Engineer: The target is UPF0235 protein GYA66_12135 from Hyphomicrobiales: MAPLRTTPKGLFLDVKATPKAARAEVAGIRNGALLVKVTAAPEKGKANAAVAALLAKEMGIPKSAFELVTGDTDRNKSFRLVSHAEAVQSWLEGLRGRLHQE

The starting antibody Fv, numbered sequentially along each chain, is: VH: QVQLVQSGAEVKKPGASVKVSCKASGYNFTISAINWVRQAPGQGLEWMGNIYPDDGDTNYNEKFKNRVTMTRDTSTSTVYMELSSLRSEDTAVYYCARRYVGLLAYWGQGTLVTVSS VL: DIVMTQSPDSLAVSLGERATINCKSSQSLLDSDFDINLLTWYQQKPGQPPKLLIYWASERFSGVPDRFSGSGSGTDFTLTISSLQAEDVAVYYCQNHLTEARTFGGGTKVEIK

Analyst: Every structure and binding outcome here is predicted rather than measured.

Engineer: I need a binder at least as good as the start. Does light-chain F61V clear that bar?

Analyst: Yes, it is predicted to surpass it, and becomes the incumbent. The CDR-L2 phenylalanine rests against target R98 and L99, which valine only grazes. Heavy-chain V101 and L103 gain packing on target L95 and L99 respectively, so the smaller residue may let CDR-H3 settle closer.

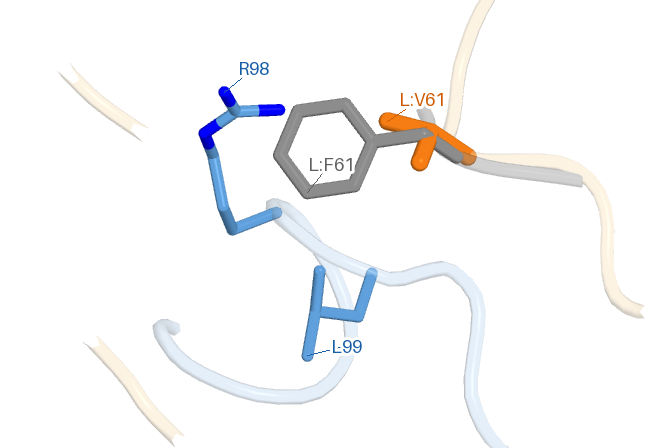
Light-chain F61V, with the old side chain gray, the new one orange, and target R98 and L99 blue. Each close-up shows one of several predicted models, with close polar atoms joined by dashes; the text goes by what most predictions agree on, which may be fewer bonds.

Engineer: What's the verdict on heavy-chain Y100L?

Analyst: Unfavourable, with weaker predicted binding. This CDR-H3 leucine keeps tyrosine's contact with target R98 and adds L95. However, heavy-chain V101 leaves target L99 and light-chain Y55 loses its hydrogen bond to target Q101, which may outweigh the gain.

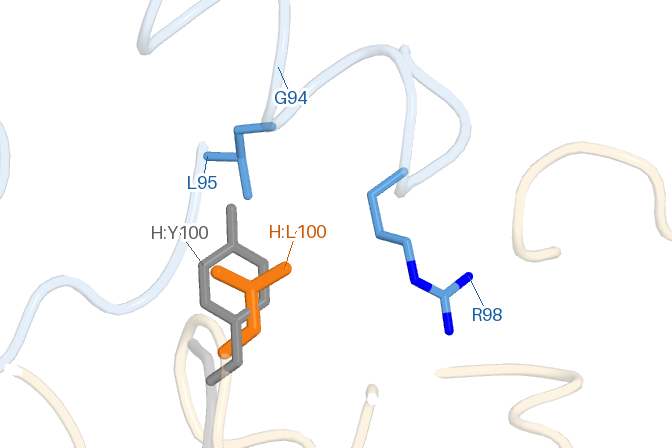
Heavy-chain Y100L beside target G94, L95 and R98.

Engineer: Suppose I introduce heavy-chain I31T+D54Y+A105L with light-chain H97Y. What happens to binding?

Analyst: Predicted binding increases, and all four carry forward. In CDR-H2, Y54 trades salt bridges with target R23 and K57 for packing across A56, K57, G60 and I61, plus a hydrogen bond to the I61 backbone. Heavy-chain T31 shifts from target K57 to M59, heavy-chain L105 lies against target R98 and L99, and light-chain Y97 gains a backbone hydrogen bond with target R23. Broader packing plausibly helps, though no substitution is isolated.

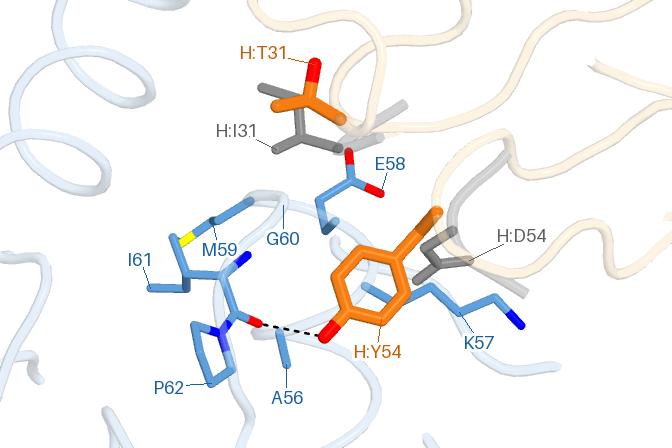
Heavy-chain D54Y+I31T near target K57, M59 and I61, with the old binder laid onto the new pose.

Engineer: Is heavy-chain T30I+Y54D+Y100L with light-chain V61I better, worse or the same as the incumbent?

Analyst: Worse, by prediction. Heavy-chain D54 recovers its salt bridges but gives up the ring's packing. Heavy-chain L100 barely reaches target L95, where tyrosine covers W91, G94 and L95, and heavy-chain S32 loses its hydrogen bonds to target E58. The restored charge pairs apparently cannot compensate.

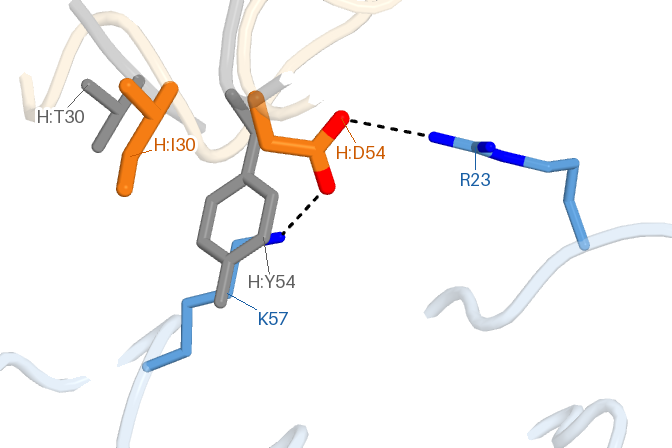
Heavy-chain Y54D+T30I near target R23 and K57, with the old binder laid onto the new pose.

Engineer: Does heavy-chain V101A at least equal the incumbent?

Analyst: Yes, it matches it in predicted binding, so the incumbent stays. Alanine drops target A27 and G28 but still meets W91 and L95 and adds a backbone hydrogen bond with E58, perhaps an even trade.

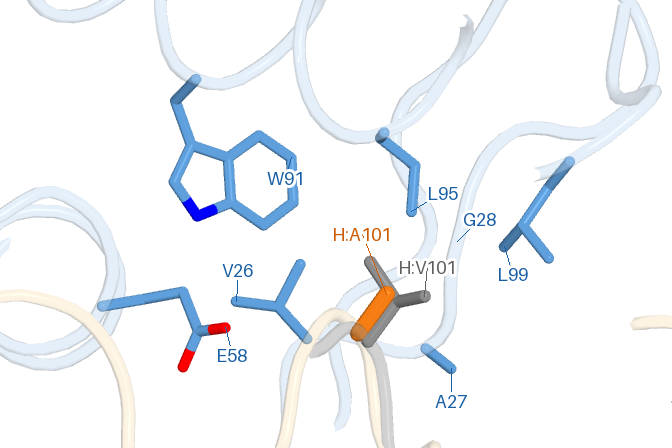
Heavy-chain V101A among target A27, G28, W91 and L95.

Engineer: What's the verdict on heavy-chain R99N+G102R+L105M+Y106Q?

Analyst: Very unfavourable, with far weaker modelled binding. In CDR-H3, N99 loses the salt bridge to target E25. The new R102 forms its own, but brings positive charge close to target R23. Heavy-chain Q106 also hardly reaches target R98, so repulsion and lost packing may both contribute.

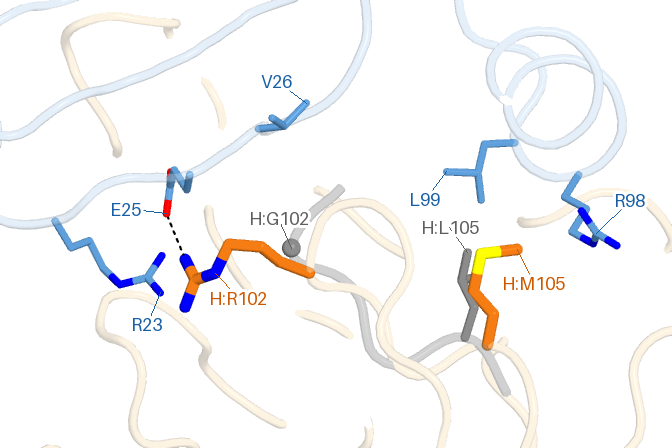
Heavy-chain G102R+L105M with target R23, E25, R98 and L99.

Engineer: What happens to binding if the next step is light-chain L98F?

Analyst: It is expected to stay put, and leucine is retained. This CDR-L3 position hydrogen-bonds to target R23 through its backbone, which either residue can do.

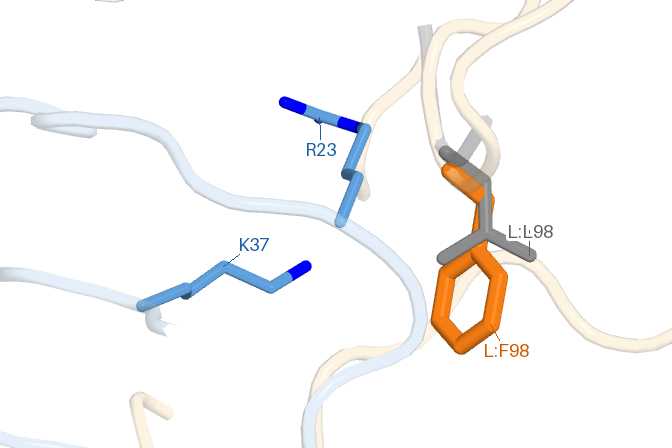
Light-chain L98F near target R23 and K37.

Engineer: Is heavy-chain Y106S with light-chain Y55F+L98I+R102K better, worse or the same?

Analyst: Far worse, as predicted. Lacking the hydroxyl, light-chain framework residue F55 loses a hydrogen bond to the target H100 backbone, along with packing on Q101. Light-chain K102 drops arginine's salt bridge to target E25, and heavy-chain S106 replaces ring packing on target R98 with a hydrogen bond. These costs cannot be separated.

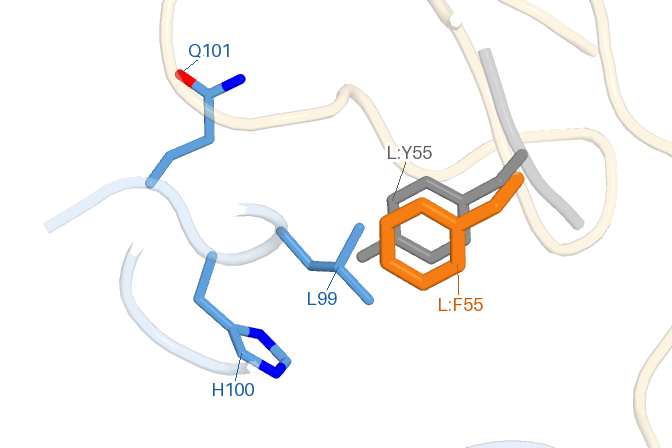
Light-chain Y55F beside target L99, H100 and Q101.

Engineer: Does heavy-chain Y100W with light-chain I36W+L98E+R102N clear the incumbent's bar?

Analyst: No, its predicted binding falls short. Heavy-chain W100 keeps the packing but loses tyrosine's hydrogen bonds to the target W91 and L95 backbones, and light-chain N102 cannot salt-bridge target E25. Light-chain W36 packs more widely and E98 pairs with target K37, apparently without making up the difference.

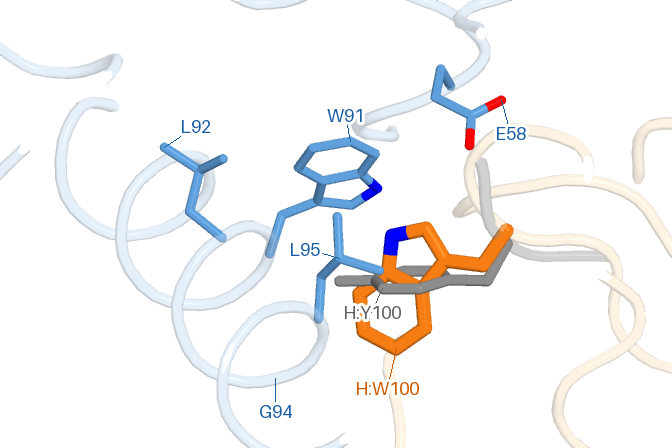
Heavy-chain Y100W against target W91, G94 and L95.

Engineer: What's the verdict on heavy-chain T30I+Y100L with light-chain D31E+L38E?

Analyst: Favourable: predicted binding improves, making this the incumbent. In CDR-L1, E38 salt-bridges target R23 and K37, which leucine only brushes, while the longer E31 keeps its bridge to target K37 and adds packing. Heavy-chain I30 meets target G60, and heavy-chain L100 holds target W91 and L95. Since Y100L loses alone in an earlier background, matching acids to this basic patch is a plausible but unisolated cause.

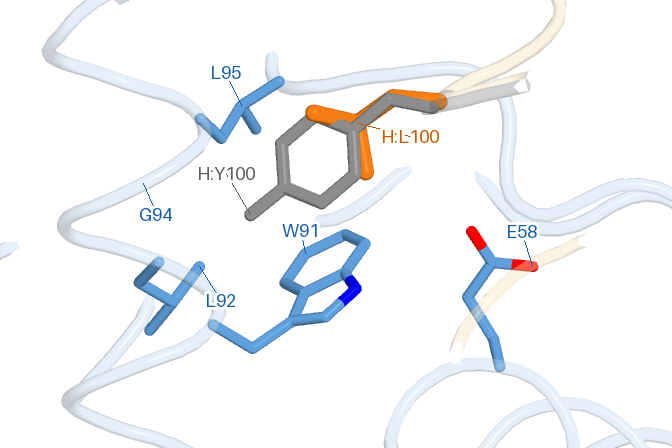
Heavy-chain Y100L beside target W91, G94 and L95.

Engineer: Suppose I introduce heavy-chain L100A with light-chain E31N+R60G+L98R. What happens?

Analyst: Computed binding decreases. Heavy-chain A100 seems too short to cover target W91 and L95. Neutral light-chain N31 loses the salt bridge to target K37, and light-chain E38 loses its bridge to target R23, so both packing and charge pairing thin out.

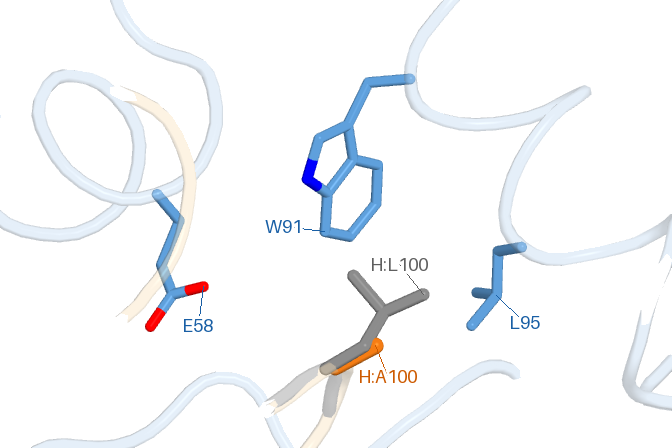
Heavy-chain L100A near target E58, W91 and L95.

Engineer: How does heavy-chain Y106L with light-chain E38Q+R60E+S62A compare with the incumbent?

Analyst: It is predicted to be worse. Light-chain Q38 offers only a hydrogen bond to target R23 in place of the salt bridges. Light-chain A62 lacks the hydroxyl that bonds to target H100 and the R98 backbone, and heavy-chain L106 lets go of target R98. Light-chain position 60 makes no lasting contact either way.

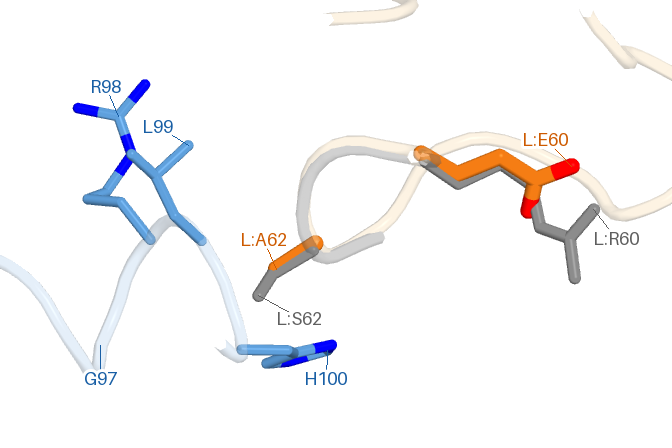
Light-chain S62A+R60E near target R98, L99 and H100.

Engineer: Is heavy-chain T31W+V101Q+L105Y with light-chain L98S at least as good as the incumbent?

Analyst: No, it falls far short in the prediction. Polar heavy-chain Q101 gains hydrogen bonds but leaves target V26, A27 and W91. Heavy-chain W31 reaches target W91, while neighbouring heavy-chain S32 loses its bonds to target E58. The bulkier residues may disturb a close fit.

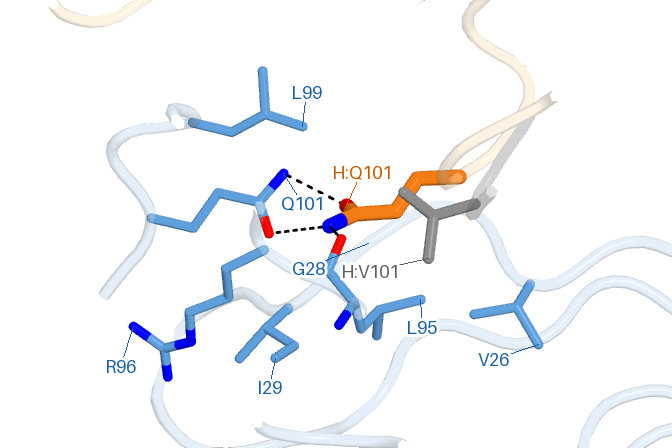
Heavy-chain V101Q among target V26, G28, L95 and Q101.

Engineer: What's the verdict on light-chain L98I alone?

Analyst: Neutral. Predicted binding is unchanged, and the incumbent stays. The backbone hydrogen bond to target R23 survives, as it does with phenylalanine.

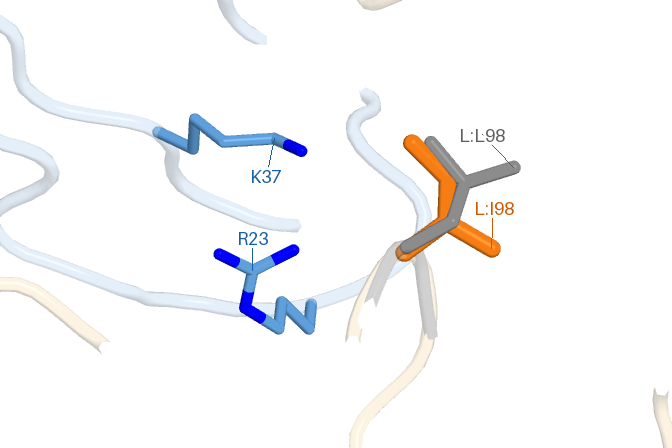
Light-chain L98I near target R23 and K37.

Engineer: What happens with heavy-chain S32Y+L105V+Y106F and light-chain D33S?

Analyst: Modelled binding decreases. Heavy-chain Y32 gains target W91 but loses serine's side-chain hydrogen bond to target E58, and the shorter heavy-chain V105 misses target L99. Light-chain S33 preserves hydrogen bonds to target K16 and T18 but has no charge to pair with R75. Any of these losses could matter.

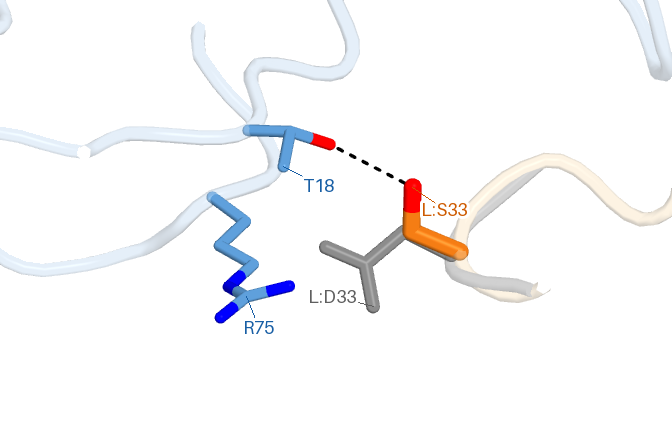
Light-chain D33S beside target T18 and R75.

Engineer: Is heavy-chain D57E+Y106L with light-chain F34R+R102E better, worse or the same?

Analyst: Worse, according to the prediction. Light-chain R34 exchanges most of phenylalanine's packing across the target strands for hydrogen bonds, and heavy-chain L106 again loses target R98. Light-chain E102 pairs with target R23, but heavy-chain R99 loses target E25. Heavy-chain E57 simply preserves the bridge to target K57.

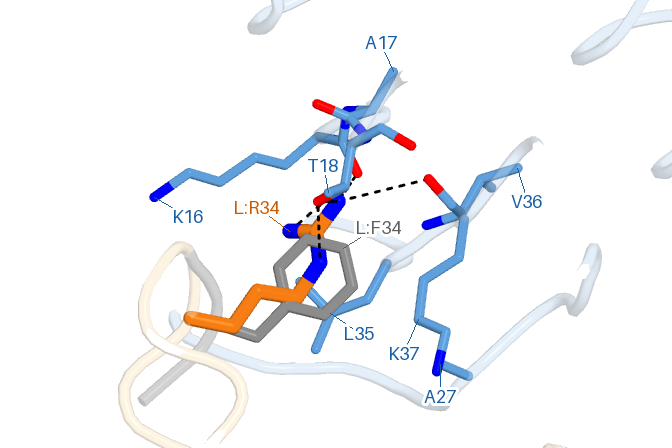
Light-chain F34R against target K16, T18, L35, V36 and K37.

Engineer: Which design is best overall?

Analyst: The incumbent from step ten, predicted to bind far better than the start. It carries heavy-chain T30I+I31T+D54Y+Y100L+A105L and light-chain D31E+L38E+F61V+H97Y: VH: QVQLVQSGAEVKKPGASVKVSCKASGYNFITSAINWVRQAPGQGLEWMGNIYPYDGDTNYNEKFKNRVTMTRDTSTSTVYMELSSLRSEDTAVYYCARRLVGLLLYWGQGTLVTVSS VL: DIVMTQSPDSLAVSLGERATINCKSSQSLLESDFDINELTWYQQKPGQPPKLLIYWASERVSGVPDRFSGSGSGTDFTLTISSLQAEDVAVYYCQNYLTEARTFGGGTKVEIK

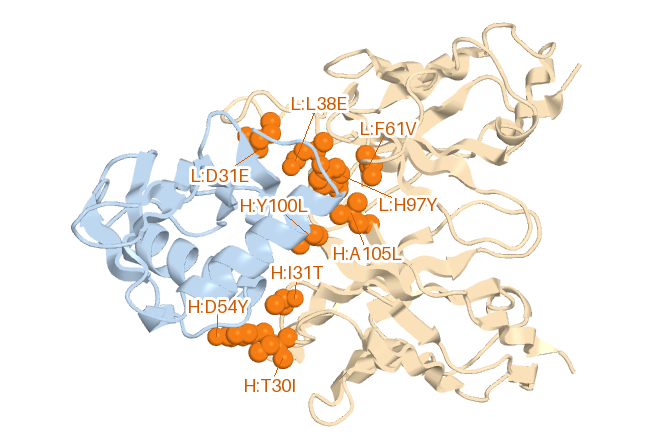
The final complex, target pale blue and binder pale orange, with side chains that differ from the start as orange spheres.

Engineer: What does this target want from a binder?

Analyst: The predictions favour acids facing its basic residues: light-chain E31 at target K37, light-chain E38 at target R23 and K37, and light-chain D33 at target R75. Heavy-chain R99 supplies the opposite charge for target E25.

They also favour hydrophobic cover, with heavy-chain L100 and V101 on target W91 and L95, and heavy-chain L105 on target R98 and L99. Aromatic rings suit heavy-chain 54 and 106 and light-chain 34, while hydroxyls at heavy-chain S32 and light-chain Y55 and S62 provide hydrogen bonds. Valine is preferred to phenylalanine at light-chain 61. Light-chain 98 tolerates phenylalanine or isoleucine, and heavy-chain 101 tolerates alanine.

The predictions argue against neutralising those acids, removing those rings or hydroxyls, or putting glutamine at heavy-chain 101 or arginine at heavy-chain 102. These warnings rest on grouped substitutions, so each position's share remains an inference.